Engineer: The target is a bacterial plasmid stabilization system protein, with this sequence: MLNLTFHPDLSQEIKSSYDWYQLQAKGLGDDFIKELEPAFKTILALPRTWPKFGANHHRFLLSRFPFSVIYQVHSDNLYVIAIMHNSKNPGYWLKRG

The starting binder is a nanobody, numbered sequentially rather than by an antibody scheme: EVQLVESGGGLVRAGGSLRLSCAASLRSLEFRLSTMGWFRQDPGKEREFVAAIIILADSTSYPDSVKGRFTISKDNARNAVYLQMNNLKPEDTAVYYCAVSLGFSTRIEAYKYWGQGTQVTVSS

Predicted structure:
Amino acid sequence: MLNLTFHPDLSQEIKSSYDWYQLQAKGLGDDFIKELEPAFKTILALPRTWPKFGANHHRFLLSRFPFSVIYQVHSDNLYVIAIMHNSKNPGYWLKRG
Amino acid sequence: EVQLVESGGGLVRAGGSLRLSCAASLRSLEFRLSTMGWFRQDPGKEREFVAAIIILADSTSYPDSVKGRFTISKDNARNAVYLQMNNLKPEDTAVYYCAVSLGFSTRIEAYKYWGQGTQVTVSS
């Protein structure tokens, strides 16, 4: 089982998205967070199955929310680079890897 | 400031079990975006890593000394983590501390808030 690690900026990015959804509807941010745990478990079970996104990244689409988990597979860890809104330009995270 | 309340320590015979609890004074989102850990310390020694969990991902880690015997788990509803300690040995005797990092790092330097500790004593 690969070790799961996260880029340091992710907690604030997730918080920002959570706060936005909570403003749209009560509990919607909670639903956004709830989808993340099973997404990570699915990725860890089959780390190389999900579509490549550029040369060194993979992209896992969330089902209910228009977000993607962007990650790299290293020899001993799975490194989560971003949880990106699908309409965003990927440039902001390209140097995280 | 974050307060951590540990419970569940005590005296137990070798081979026995204990379950430690740690409740965090975090809001639900803050807890979900945190990493919680258990550490232990003998007098005069450095704190030793025992277990960690990245709450958001339910991702756990353990050193070889406890792997297979100890299990960390979370309770999102109570903003709490638990340490189930099975097959206890005299060398597991220590003060056990709960700690929290307000991010996803499991490194000891990232844990900014610590509980007061709970004594675990394993007699032969």
């Amino acid at each position: 089982m690969l070790n799961l690690t996260f880029h340091p900026d992710l907690s604030q990015e997730i918080k920002s998205s959570y706060d936005w959804y909570q403003l749209q509807a009560k509990g919607l941010g909670d639903d956004f967070i709830k989808e993340l745990e099973p997404a990570f478990k699915t990725i860890l079970a089959l780390p190389r199955t999900w579509p490549k996104f550029g040369a060194n990244h993979h992209r896992f689409l969330l089902s209910r929310f228009p977000f993607s988990v962007i990650y790299q597979v290293h020899s001993d860890n799975l490194y989560v680079i971003a949880i990106m809104h699908n309409s965003k330009n990927p440039g902001y995270w390209l140097k995280r890897g | 400031e974050v307060q951590l309340v540990e419970s569940g320590g005590g005296l137990v015979r070798a081979g026995g079990s204990l379950r430690l609890s740690c409740a965090a004074s975090l809001r639900s989102l803050e807890f979900r975006l945190s990493t919680m850990g258990w550490f232990r310390q003998d007098p005069g020694k450095e704190r030793e890593f025992v277990a960690a969990i990245i709450i958001l991902a339910d991702s756990t880690s353990y050193p070889d000394s406890v792997k297979g015997r100890f299990t960390i788990s979370k309770d999102n509803a109570r903003n709490a983590v638990y340490l189930q300690m099975n097959n206890l040995k005299p060398e597991d005797t220590a003060v056990y501390y709960c700690a929290v990092s307000l991010g996803f790092s499991t490194r000891i330097e990232a844990y900014k808030y610590w509980g007061q500790g709970t004594q675990v004593t394993v007699s032969s």

Where is the site?

Analyst: It spans the target's strand residues L4 and F6 and a helical surface where hydrophobic I14, I33, L36 and F40 lie alongside charged K15, E37 and K41. All structures and outcomes here are computed predictions, not measurements, and real binding may differ.

Engineer: With the starting design as the incumbent, what does I54G in CDR2 do?

Analyst: It is predicted to destabilize the complex. Isoleucine rests against target F6, whereas glycine has no side chain and makes no lasting contact. Binder S59 also loses target L4, and binder F104 loses target I14, although binder L56 reaches F6.

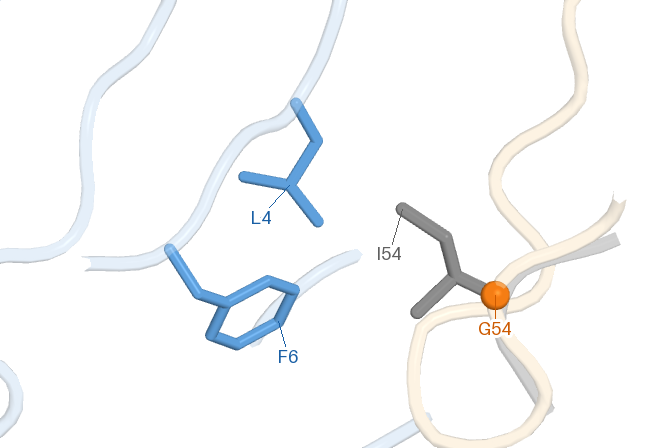
I54G near target L4 and F6, with the old side chain gray, the new one orange and target residues blue. Only one of the repeated predictions is pictured each time, with dashes for its possible hydrogen bonds; the description keeps to bonds found in a majority of the models.

Engineer: What about L29I in CDR1?

Analyst: This design scores above the start and becomes the incumbent. Both isomers touch target K15, Y18 and I33, so the contacts don't explain the gain. Isoleucine's branch near the backbone may simply fit better.

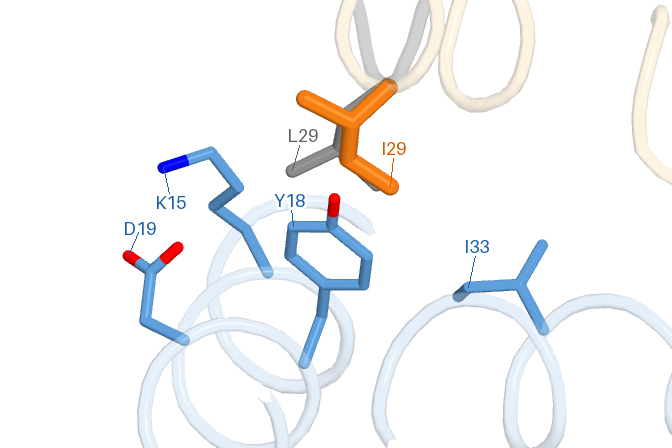
L29I with target K15, Y18, D19 and I33.

Engineer: And L33H, in the same loop?

Analyst: It is expected to reduce affinity sharply. Leucine lies against target I14 and K15, while with histidine the binder cannot be placed reliably. A polar ring probably suits this greasy patch poorly.

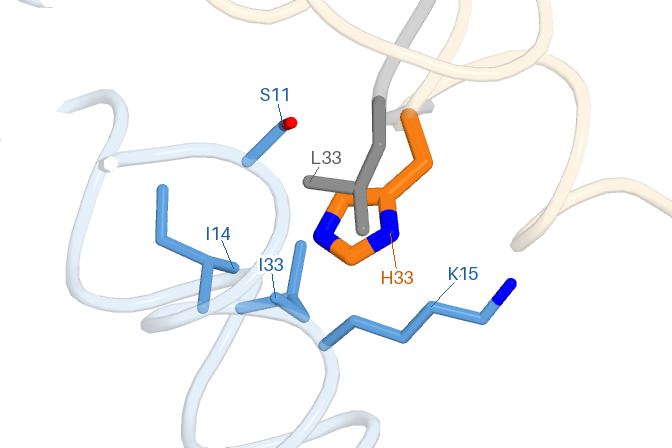
L33H with target S11, I14, K15 and I33.

Engineer: How does R32Y in CDR1 fare?

Analyst: It scores below the incumbent. Tyrosine keeps arginine's contact with target I33 and adds a hydrogen bond to that residue's backbone, so the contacts leave the decline unexplained.

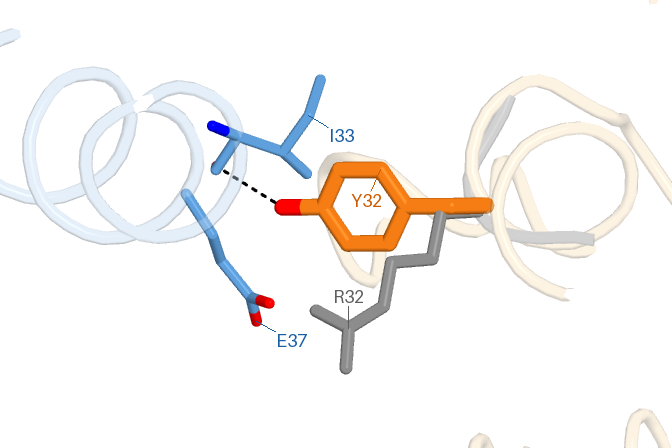
R32Y beside target I33 and E37.

Engineer: What happens with A57W in CDR2?

Analyst: The replacement is predicted to destabilize the complex greatly. Alanine touches target F6, while tryptophan meets L4 and F40 instead. Binder I54 loses target F6, binder L56 loses target L36, and the salt bridge from framework K74 to target E37 breaks. The large ring seems to displace its neighbours.

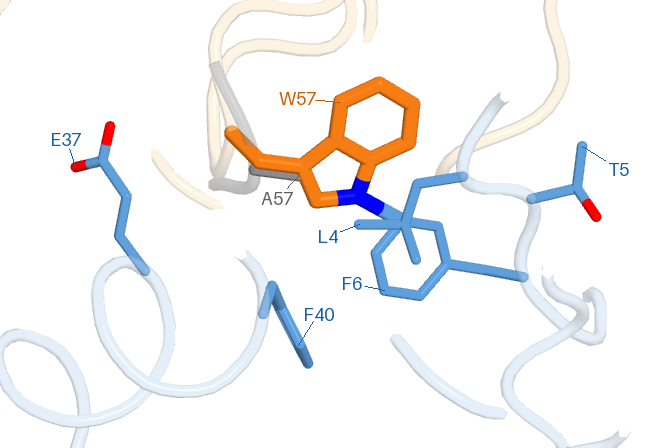
A57W among target L4, T5, F6, E37 and F40.

Engineer: And L33G in CDR1?

Analyst: That design scores far below the incumbent. Glycine gives up leucine's packing against target I14 and K15 and only grazes S11. Together with the histidine result, this suggests the position needs a substantial nonpolar side chain.

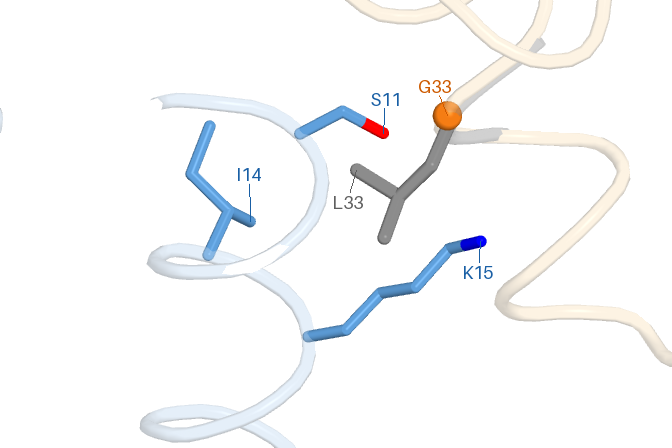
L33G with target S11, I14 and K15.

Engineer: What does F104L do in CDR3?

Analyst: It is predicted to boost binding, and it joins L29I in the incumbent. Phenylalanine touches target F6, L10, S11 and I14; leucine keeps just F6 and S11, while binder D58 settles against target E37. The smaller side chain may sit more comfortably despite reaching less of the target.

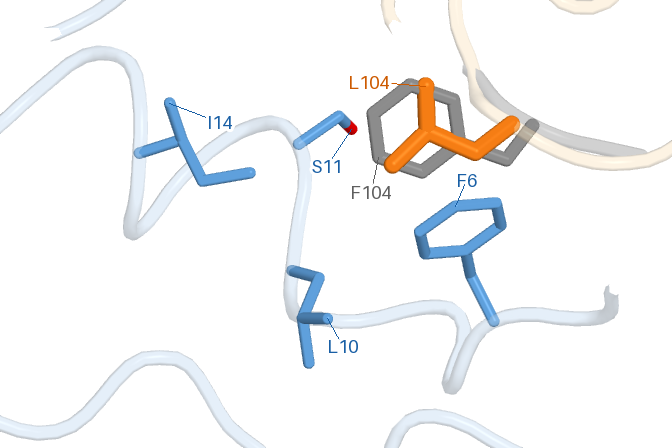
F104L with target F6, L10, S11 and I14.

Engineer: How about D58N in CDR2?

Analyst: It scores about level with the incumbent, which stays. Aspartate forms a salt bridge with target K41 but lies against the similarly negative E37. Asparagine loses the bridge and hydrogen-bonds to E37, so the lost attraction and relieved repulsion may cancel.

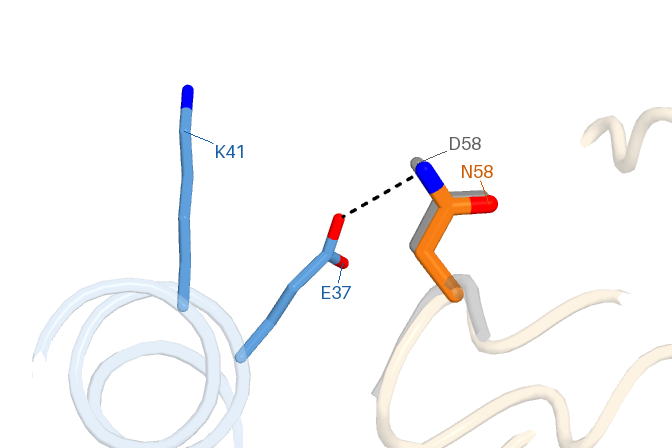
D58N beside target E37 and K41.

Engineer: And I54L, also in CDR2?

Analyst: This replacement is expected to reduce affinity. Either isomer touches target F6, and binder L104 even gains target L10, so the contacts offer no clear cause. Given the glycine result, both the bulk and the shape of isoleucine may matter.

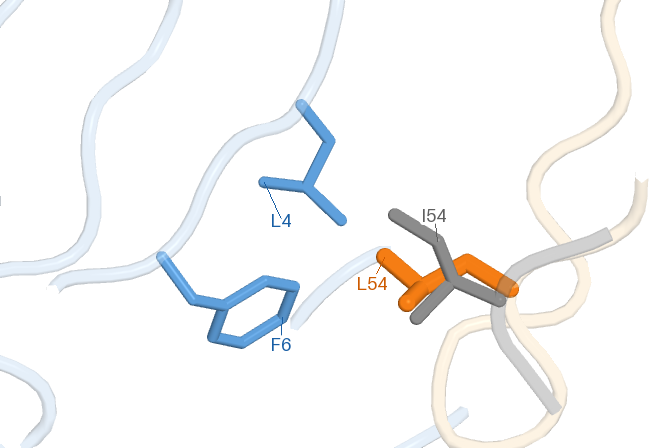
I54L near target L4 and F6.

Engineer: What comes of L56F in that loop?

Analyst: It is predicted to diminish binding. Phenylalanine retains leucine's contacts with target L36 and F40 and adds F6 and I14. Binder R32 also gains a salt bridge to target D30, and binder L104 reaches target L10. These gains don't account for the result, but the ring may fit awkwardly.

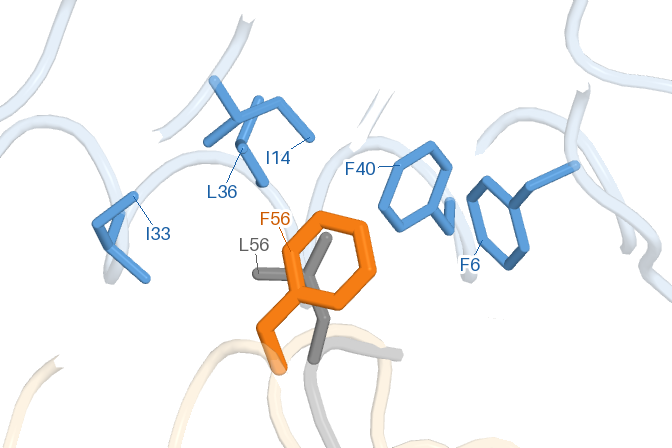
L56F among target F6, I14, I33, L36 and F40.

Engineer: And L56Y?

Analyst: Tyrosine is predicted to destabilize the complex severely. Where leucine nestles against target L36 and F40, no dependable arrangement now emerges. The likely burden is an aromatic ring plus a hydroxyl that is costly to bury.

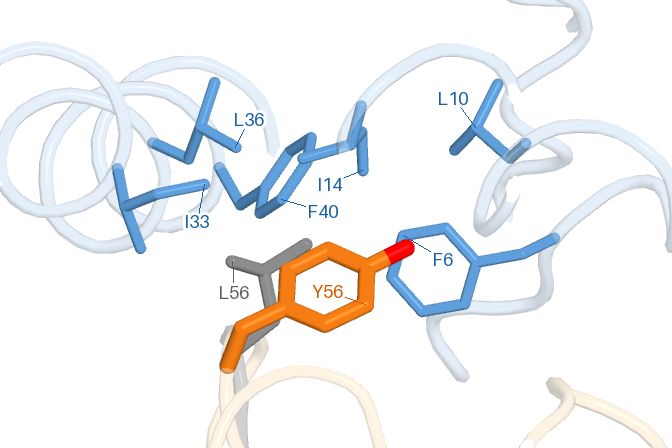
L56Y among target F6, L10, I14, I33, L36 and F40.

Engineer: How does I29W in CDR1 compare?

Analyst: It scores far below the incumbent. Tryptophan keeps target K15 and Y18 but loses target I33. Contacts shift elsewhere too: binder A57 trades target F40 for L4, and binder L104 loses target S11. The bulky ring may be nudging the whole nanobody.

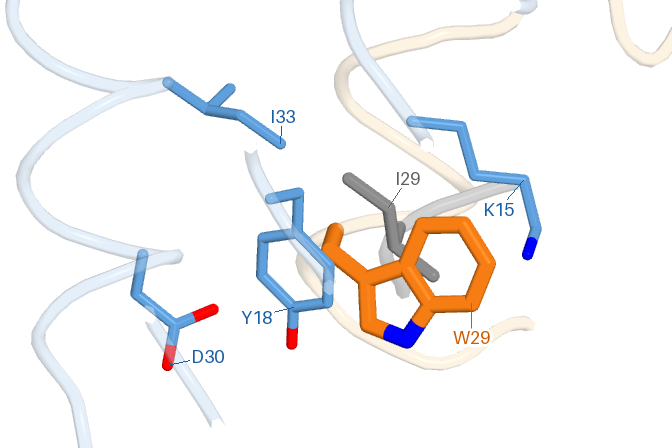
I29W with target K15, Y18, D30 and I33.

Engineer: What about S59F in CDR2?

Analyst: It is expected to enhance affinity and is carried into the incumbent. Serine merely brushes target L4, whereas phenylalanine lies against N3, L4 and L44. Binder D58 also gains packing against target K41. The ring plausibly covers hydrophobic surface that serine leaves open.

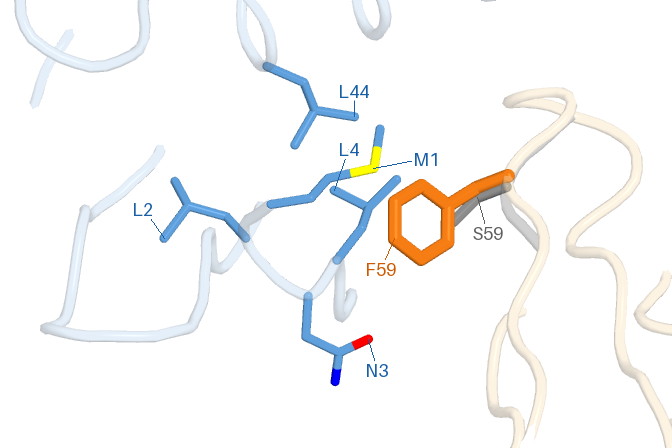
S59F with target M1, L2, N3, L4 and L44.

Engineer: And G103I in CDR3?

Analyst: Predicted binding is essentially unchanged, so glycine stays. Glycine skims target S11, and isoleucine only skims P8 and S11, apparently burying too little to matter.

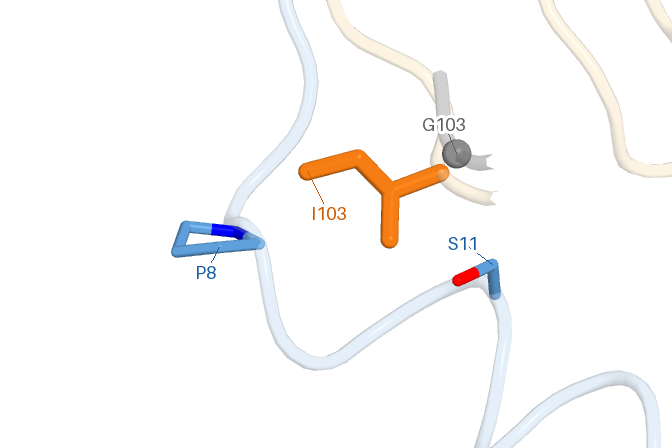
G103I near target P8 and S11.

Engineer: What does D58N do with F59 now beside it in the binder?

Analyst: It again scores about even and is not kept. Asparagine exchanges the salt bridge and packing with target K41 for a hydrogen bond to E37, and removes the charge repulsion.

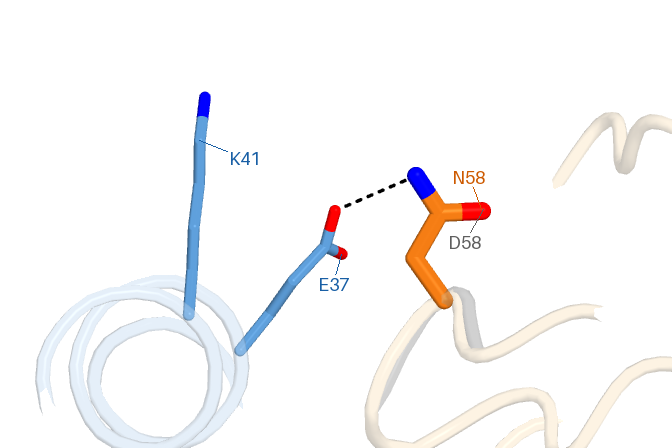
D58N with target E37 and K41.

Engineer: And D58A?

Analyst: Expected affinity stays about the same, and the incumbent stands. Alanine only rests against target E37, with neither the K41 bridge nor the repulsion. Aspartate's charge therefore seems to bring little net benefit.

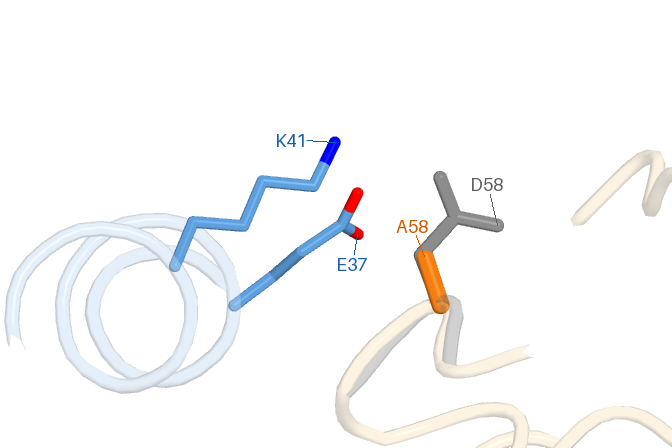
D58A beside target E37 and K41.

Engineer: How does L104P in CDR3 fare?

Analyst: Proline is predicted to diminish binding. It keeps leucine's contact with target F6 but loses S11, perhaps because its ring has less reach and constrains the loop.

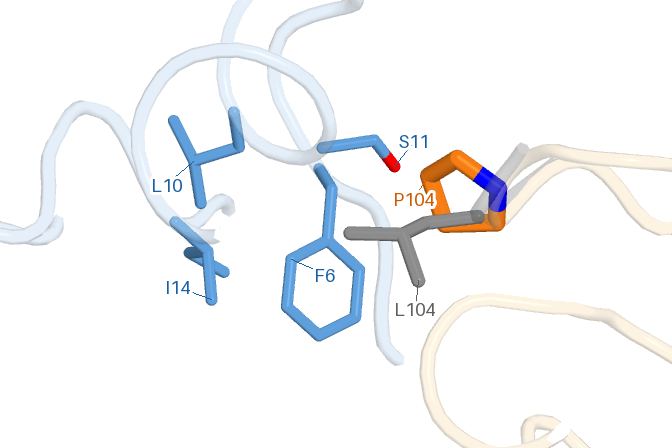
L104P with target F6, L10, S11 and I14.

Engineer: What about R32L in CDR1?

Analyst: It scores on a par with the incumbent, so arginine stays. Both side chains lean on target I33, suggesting that an aliphatic stretch suffices without the charge, while tyrosine's ring fits less well.

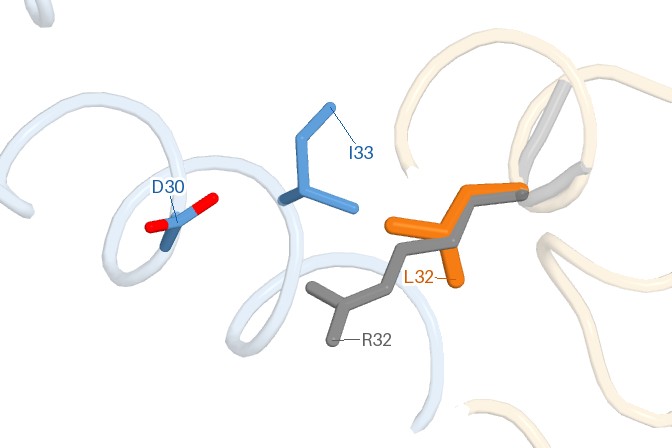
R32L near target D30 and I33.

Engineer: And I29R in the same loop?

Analyst: This design scores below the incumbent. Arginine keeps target Y18 and forms a salt bridge with D19, but gives up target K15 and I33, while binder L104 loses target S11. The ion pair apparently cannot repay the lost packing.

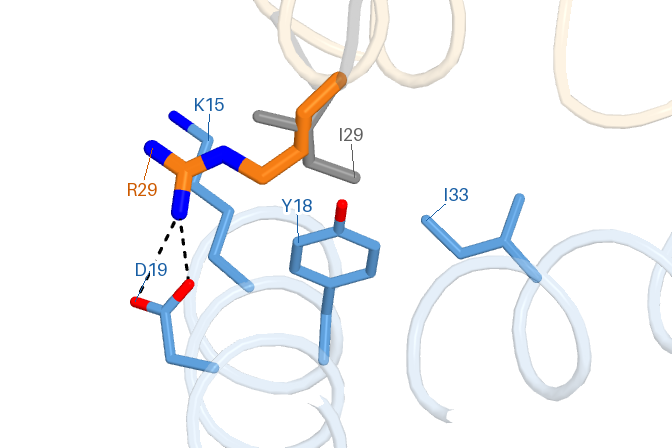
I29R with target K15, Y18, D19 and I33.

Engineer: Which design is best overall?

Analyst: The one carrying L29I, S59F and F104L, which scores far above the start and has a confidently predicted interface: EVQLVESGGGLVRAGGSLRLSCAASLRSIEFRLSTMGWFRQDPGKEREFVAAIIILADFTSYPDSVKGRFTISKDNARNAVYLQMNNLKPEDTAVYYCAVSLGLSTRIEAYKYWGQGTQVTVSS

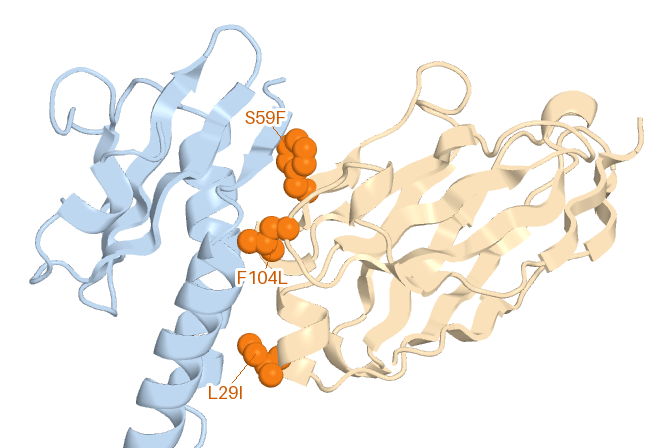
The final complex, with the target pale blue, the binder pale orange and side chains that differ from the start as orange spheres.

Engineer: What does this target want from a binder?

Analyst: The predictions favor closely fitted hydrophobic side chains across the CDRs. In CDR1, that means isoleucine at 29 against target K15, Y18 and I33, and leucine at 33 against target I14 and K15. In CDR2, they favor isoleucine at 54 on target F6, leucine at 56 on target L36 and F40, a small residue at 57, and phenylalanine at 59 over target N3, L4 and L44. In CDR3, leucine at 104 suits target F6 and S11 better than phenylalanine or proline does.

Binder positions 58 and 103 tolerate the replacements tried, and 32 accepts arginine or leucine. The things to avoid in the binder are aromatic rings at 29, 32, 56 and 57, glycine at 33 or 54, histidine at 33, and trading the packing at 29 for a salt bridge.